Student: The target is an Fe-S oxidoreductase from Microbacteriaceae, possibly a single domain: MRLGTRWAFGSVPPVSVPAEMRERIAAAETAFTGDGANRHWTLTWLEGRPIAELDDGTVVRDTIVDAHDADEDW

The starting antibody Fv is: VH: EVQLVQSGAEVKKPGSSVKVSCKASGGFSSHDDISWVRQAPGQGLEWMGAIFLIDGTANYAQKFQGRVTITADESTSTAYMELSSLRSEDTAVYYCARNNLTKGEADYWGQGTLVTVSS VL: NFMLTQPHSVSESPGKTVTISCTRSSGSIGSDEVQWYQQRPGSAPTTVIYEDSNRASGVPDRFSGSIDSSSNSASLTISGLKTEDEADYYCQSSDVEKFVAIFGGGTKLTVL

The two are predicted to dock like this:
């Protein structure tokens, strides 16, 4: 079952994406140095907390994320 | 392409438990979710619960809370659904379904497992 | 949480077009992705549409999915109906915040 939300890099996030995350998602896209074409965000809700992940492993959530730990368990 | 193969049909007595397996022939991805869905004879599809493989988080439909447990074993690429305190109304075909949430792809369904609960 | 309501049955002649509706009871249909499954008699379900409008691999392009915010519904449209399209069709969406999947009641399509 689709138990999450998926949208393209550079697109307006779906209405289900929390307002407080939209600026962080936009900032992450602005800081992105790779090719954004064909990349996608996936939003899931783990233990009631929203987590957005870009295909490259970039993570945005409602808490501060250490960039050094981006490819480890968050 | 990954296929889901489920364990064979079972006949159970009321009050017992059943554990149905679902094996992914190509293995699991960490971003897979595995859902369990049942269908009683002549009835529609009913979602029972799911597990995220990334952290083993599971959730269940309220109707089944306390009677169902969904688990996965990454070493064997197998997910399990265990339903306890069986009643005759639990007679159904039980399906597993897989989706990778980071890919734009359809669900893949297992072939189904008939569980019959009778005296 | 929310319910998905489908007609119990629809019928149409070969070569014609049928639309199966899926109406969401609360919250917006556009908030959560809609999937459509086909189930032929005696068989497991298979996905025909995912993420509102994307066809699953091997699904003919005469199958299409759409969202209508004004009626708060999703639709599966099958054009050029064939006798092989006779099946049960289920819509599905999720309350993703609560990690819950929800099925419609199913629609039996008869091709007359």
């Amino acid at each position: 079952m689709r138990l999450g939300t998926r949208w393209a890099f550079g697109s307006v996030p779906p209405v289900s994406v929390p307002a407080e995350m939209r600026e962080r998602i936009a900032a992450a896209e602005t800081a992105f140095t790779g090719d954004g074409a064909n990349r996608h965000w996936t939003l899931t809700w783990l233990e009631g907390r929203p987590i957005a992940e870009l295909d490259d492993g970039t993570v945005v959530r409602d808490t501060i994320v250490d960039a050094h730990d981006a490819d480890e368990d968050w | 392409e990954v296929q889901l193969v489920q364990s064979g049909a079972e006949v159970k007595k009321p009050g017992s438990s059943v554990k149905v397996s679902c094996k992914a022939s190509g293995g699991f991805s960490s971003h897979d979710d595995i859902s369990w869905v049942r269908q009683a004879p002549g009835q529609g599809l009913e979602w029972m619960g799911a597990i995220f493989l990334i952290d083993g988080t599971a959730n269940y439909a309220q109707k089944f809370q306390g009677r169902v447990t969904i688990t996965a074993d990454e070493s064997t690429s197998t997910a399990y659904m265990e339903l306890s305190s069986l009643r005759s109304e639990d007679t159904a075909v039980y399906y597993c379904a897989r989706n990778n949430l980071t890919k734009g792809e359809a669900d893949y369904w297992g072939q189904g497992t008939l569980v019959t609960v009778s005296s | 949480n929310f319910m998905l309501t489908q007609p119990h049955s629809v019928s149409e002649s070969p070569g014609k077009t049928v639309t199966i509706s899926c109406t969401r009871s609360s919250g917006s249909i556009g908030s959560d992705e809609v999937q459509w499954y086909q189930q032929r008699p005696g068989s497991a379900p298979t996905t025909v549409i995912y993420e509102d409008s994307n066809r699953a691999s091997g699904v003919p392009d005469r199958f299409s999915g759409s969202i209508d915010s004004s009626s708060n519904s999703a639709s599966l449209t099958i054009s050029g109906l064939k006798t092989e399209d006779e099946a049960d069709y289920y819509c599905q969406s999720s309350d993703v915040e609560k990690f819950v999947a929800i099925f419609g009641g199913g629609t039996k399509l008869t091709v007359l």

How does it sit?

Tutor: Every structure and outcome here is computed, and none is measured. Numbering is sequential along each chain; binder residues are marked VH or VL, and unmarked residues are the target's.

The target's N-terminus lies between the two antibody domains. M1 touches VH S35, VH W109 and VL F103, among others, while R2 forms salt bridges with VL E33 and VL E51. The surrounding loops reach target strands at T42, T44, W45, L46 and E53. This design is the initial template, meaning the best so far, against which a trial is judged.

Student: What does VH S35G do?

Tutor: It is predicted to bind far more weakly. The serine touches M1, and glycine may remove that support or loosen the backbone. The variant has no reliable pose, so this is only an inference.

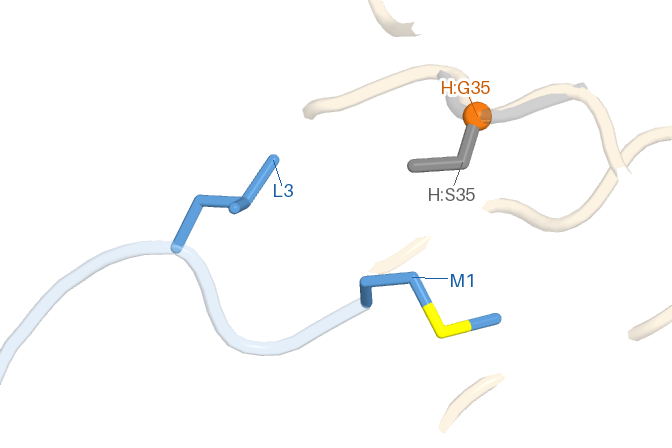
VH S35G is overlaid on the template's pose near target M1 and L3, with old side chains gray, new ones orange and target residues blue. Each close-up shows one of several predicted models, with close polar atoms joined by dashes; the text follows the consensus of the predictions, so the two can differ.

Student: And VH D55Y?

Tutor: That is predicted to bind more tightly and becomes the template. The CDR-H2 aspartate sits near E47, another negative charge. Tyrosine instead hydrogen-bonds to T44 and lies against L46 and I51. Both relieving repulsion and covering hydrophobic strand residues probably help.

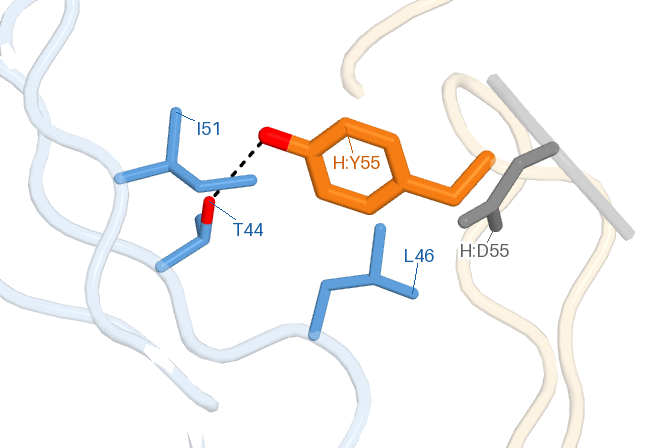
VH D55Y is shown with target T44, L46 and I51.

Student: What about VH S35Y?

Tutor: Much weaker binding is predicted. Tyrosine makes more contact with M1 than serine does, but VH D33 and VH L101 lose their packing on L3. Taken with glycine, this suggests that the position needs a side chain, but a small one.

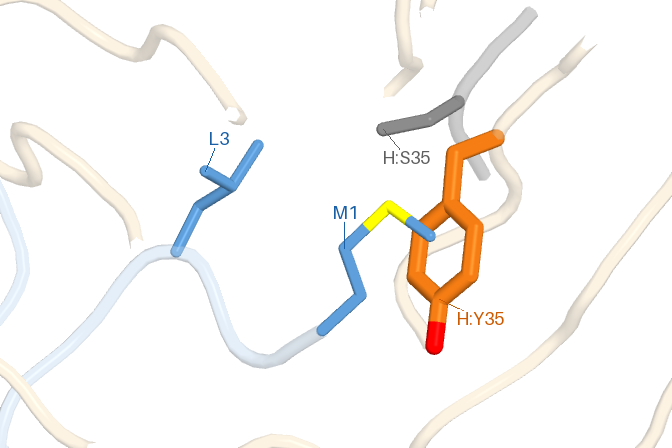
VH S35Y is shown with target M1 and L3.

Student: How does VH A50V fare?

Tutor: It too is predicted to bind far more weakly. This CDR-H2 alanine only grazes L3. Valine presses against it, while VH D33 and VH L101 lose L3 packing and VH F52 leaves T44. The added bulk may displace its neighbours.

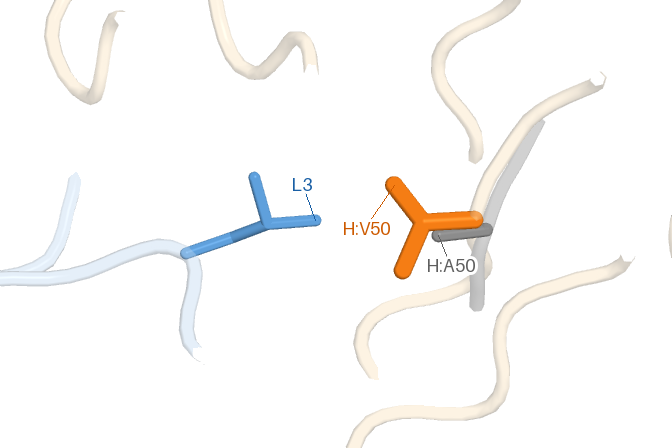
VH A50V appears beside target L3.

Student: What happens with VH E105Y?

Tutor: Predicted binding is much weaker. The CDR-H3 glutamate only brushes R2, and the variant cannot be placed with confidence, so contacts do not explain the drop. Negative charge near R2 might matter.

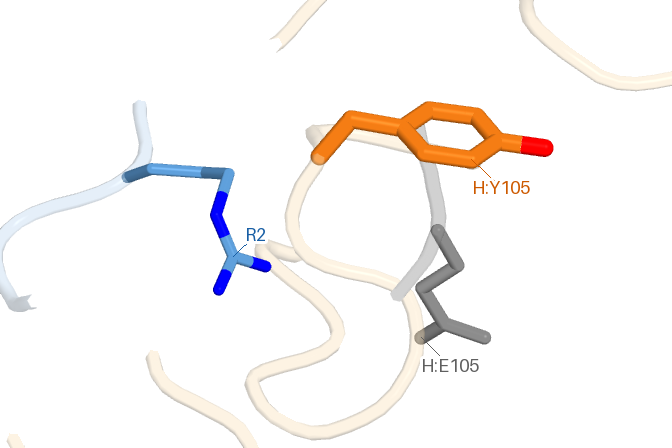
VH E105Y is overlaid on the template's pose near target R2.

Student: And reversing a charge with VL E97R?

Tutor: Predicted binding is about the same, so the template stays. Both side chains rest on W45. Arginine adds a hydrogen bond to the S16 backbone, but VH L101 loses its backbone bond to R2, perhaps offsetting it.

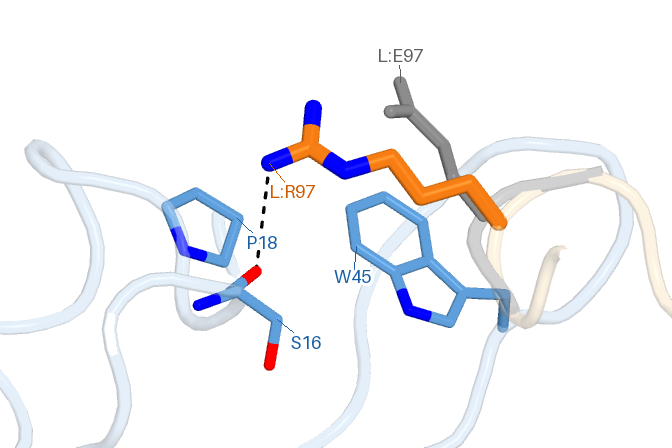
VL E97R is shown with target S16, P18 and W45.

Student: What about VH D107E?

Tutor: It is predicted to bind much as before and is not kept. Either acid touches M1 and hydrogen-bonds to its backbone, so the extra length appears tolerated.

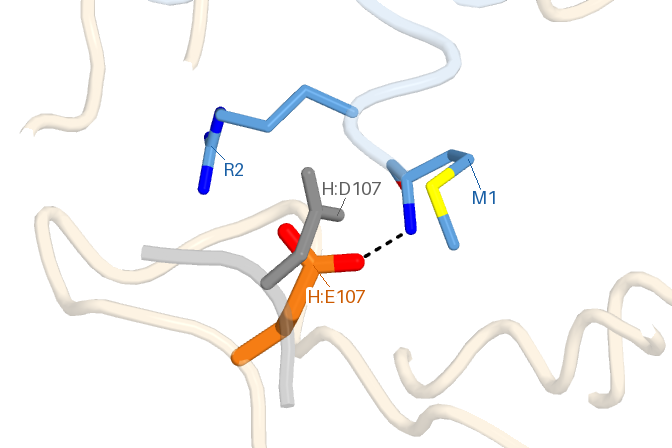
VH D107E appears with target M1 and R2.

Student: What does VL F99Q do?

Tutor: This mutation is predicted to bind more tightly and joins the template. The CDR-L3 phenylalanine leans on L3, whereas glutamine hydrogen-bonds to the W45 backbone. A polar partner for that strand may be worth more than the ring's packing, even with some VH contacts lost.

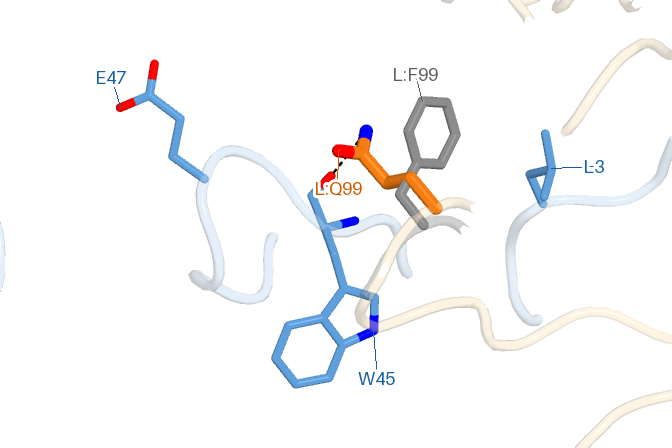
VL F99Q is shown with target L3, W45 and E47.

Student: Suppose a trial combines VH F52I, VH D107T and VL E33Q?

Tutor: Predicted binding hardly changes, and the template stands. VH I52 has less contact with L3, VH T107 swaps a hydrogen bond to M1 for packing, and VL Q33 gives up the R2 salt bridge. Meanwhile VH D33 gains hydrogen bonds to the backbone of M1, R2 and L3, which may compensate.

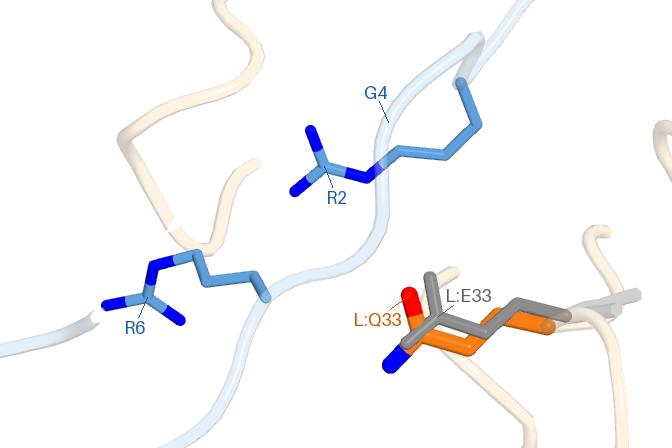
VL E33Q appears with target R2, G4 and R6.

Student: And VH D33V, VH N99L and VH T102M together?

Tutor: They are predicted to bind more tightly, and all three enter the template. In CDR-H3, VH M102 trades a backbone hydrogen bond to R6 for packing against T42, E53 and D55. VH L99 still lies along R2, but loses the hydrogen bond to it and the M1 contact. VH V33, like the aspartate, hardly reaches the target. Extra nonpolar surface may help, though no single mutation can take the credit.

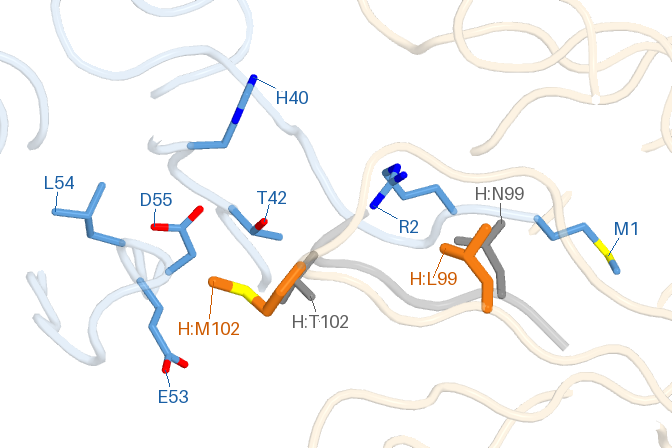
VH T102M and VH N99L are shown with target M1, R2, H40, T42, E53, L54 and D55.

Student: What about VL S31T?

Tutor: Binding is predicted to stay level, so serine remains. CDR-L1 loses its backbone hydrogen bond to S16, while VH Y55 gains packing on T44. That bond seems dispensable.

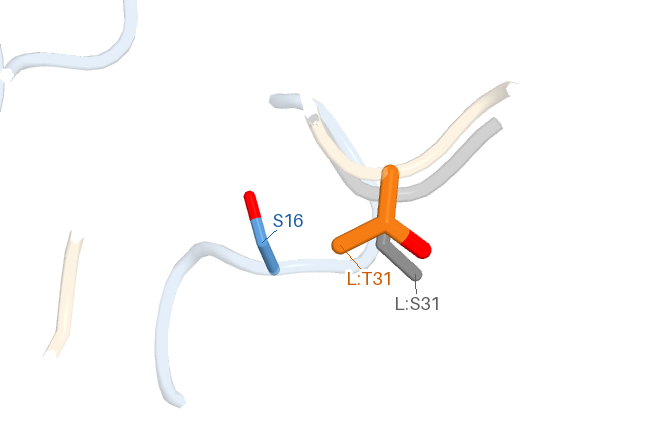
VL S31T appears beside target S16.

Student: How do VH H31Y, VH G104E and VL E97M fare together?

Tutor: The combination is predicted to bind more weakly and is dropped. VH Y31 keeps histidine's contacts with E53, VL M97 stays on W45, and VH E104, like glycine, only skims R2 and R6. The cost may be indirect, since VH L101 leaves T44 and VL E51 loses a salt bridge to R6. Which mutation is responsible is unclear.

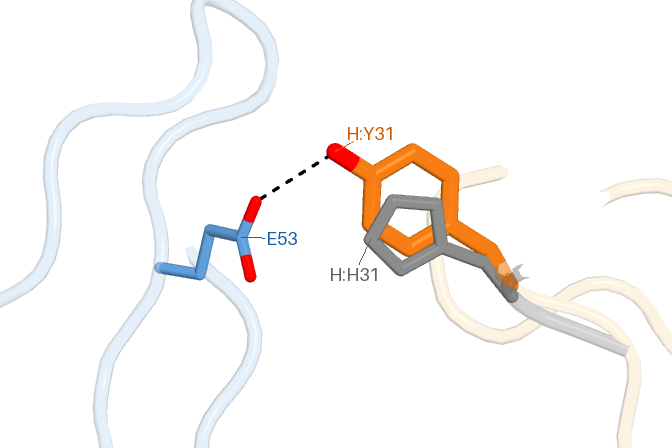
VH H31Y is shown with target E53.

Student: And VH H31E, VH L101Q and VL V96E?

Tutor: This variant is predicted to bind far more weakly. VH E31 loses histidine's hold on E53, which may repel it. VH Q101 loses the T44 packing and the backbone bond to T42, and VL E96 comes off L3. New hydrogen bonds to the L3 backbone and T5 apparently cannot compensate, although the three effects are not separable.

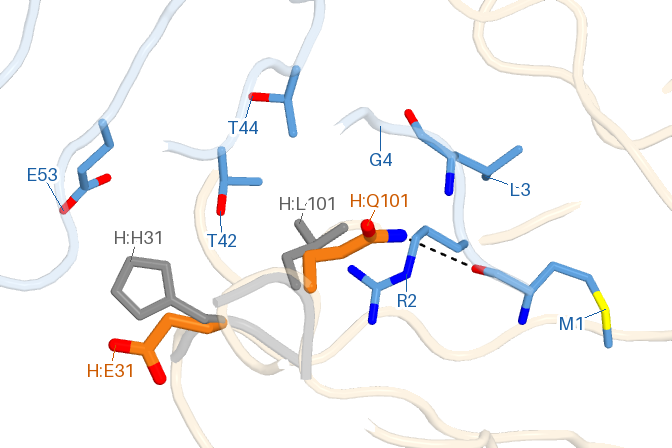
VH L101Q and VH H31E appear with target M1, R2, L3, G4, T42, T44 and E53.

Student: What does VL S31D do?

Tutor: It leaves predicted binding about unchanged and is not adopted. Aspartate loses the backbone bond to S16 and only brushes V15 and S16. As with threonine, this edge of the interface looks tolerant.

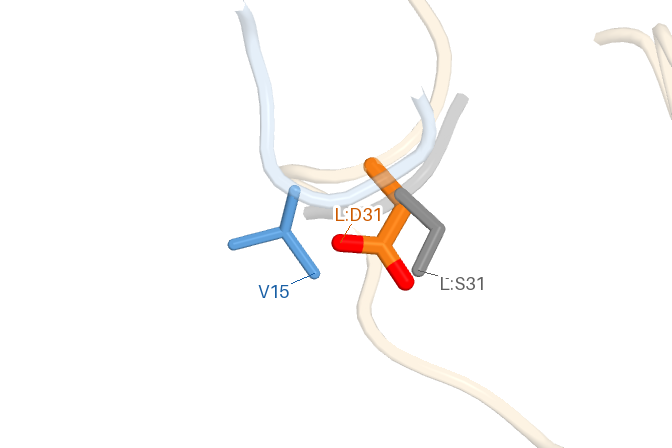
VL S31D is shown beside target V15.

Student: And VH N100D?

Tutor: Similar binding is predicted, so the template holds. Both side chains make only glancing contact with R2, and the new charge forms no salt bridge.

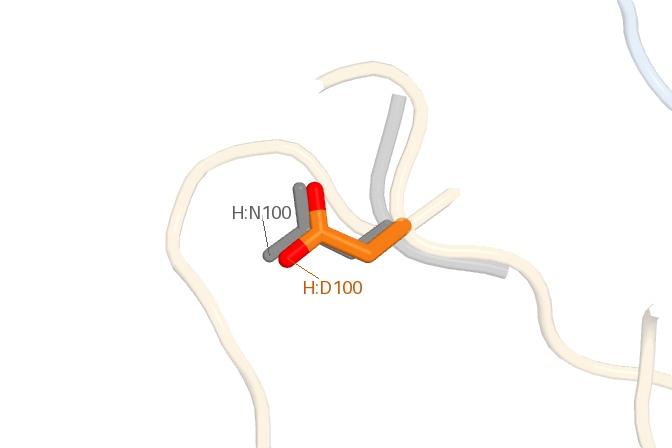
VH N100D is shown with no target residue near enough to draw.

Student: What about VL A101I?

Tutor: It is predicted to bind about as tightly as the template, which stays. Isoleucine keeps alanine's M1 contact and also reaches L3. There seems to be room at this CDR-L3 position, but filling it brings no clear benefit.

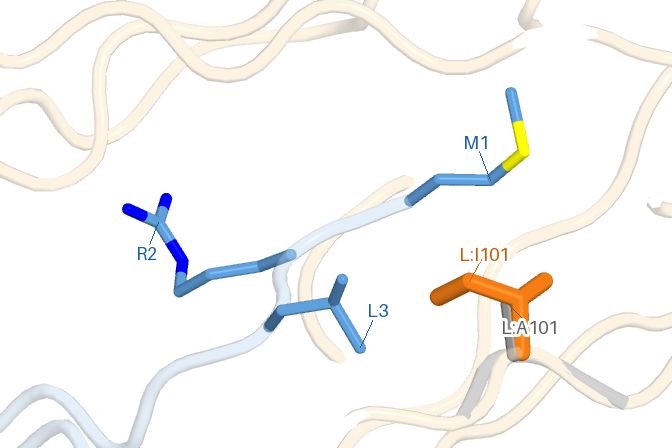
VL A101I appears with target M1, R2 and L3.

Student: Which design ranks highest overall?

Tutor: The one carrying VH D33V, VH D55Y, VH N99L, VH T102M and VL F99Q. It is predicted to bind far more tightly than the start, with a confidently modelled interface. Its sequence is: VH: EVQLVQSGAEVKKPGSSVKVSCKASGGFSSHDVISWVRQAPGQGLEWMGAIFLIYGTANYAQKFQGRVTITADESTSTAYMELSSLRSEDTAVYYCARLNLMKGEADYWGQGTLVTVSS VL: NFMLTQPHSVSESPGKTVTISCTRSSGSIGSDEVQWYQQRPGSAPTTVIYEDSNRASGVPDRFSGSIDSSSNSASLTISGLKTEDEADYYCQSSDVEKQVAIFGGGTKLTVL

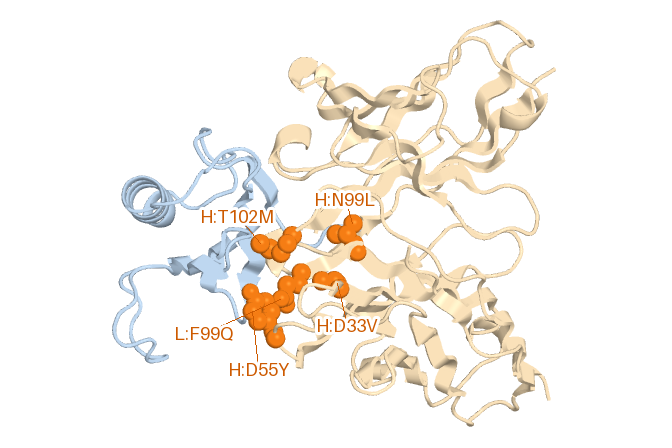
The whole final complex shows the target in pale blue and the binder in pale orange, with side chains that differ from the start as orange spheres.

Student: So what does this target want from a binder?

Tutor: The predictions favor a close fit around its N-terminus. VH S35, VH V37, VH W109 and VL F103 help enclose M1, the acidic VL E33 and VL E51 pair with R2, and the hydrophobic VH F52 and VL V96 meet L3.

Along the strands, they favor an aromatic ring with a hydroxyl at VH 55 and a hydrogen-bonding side chain at VL 99. Nonpolar residues at VH 33, VH 99 and VH 102 are favored as a set, while VH H31 holds E53 and VH L101 links R2 to T42 and T44.

They disfavor glycine or tyrosine at VH 35, valine at VH 50, tyrosine at VH 105 and aspartate at VH 55. An acid at VH 31 combined with polar replacements for VH L101 and VL V96 is also costly. Near M1 and L3, added bulk seems tolerable only where it leaves the neighbouring contacts in place.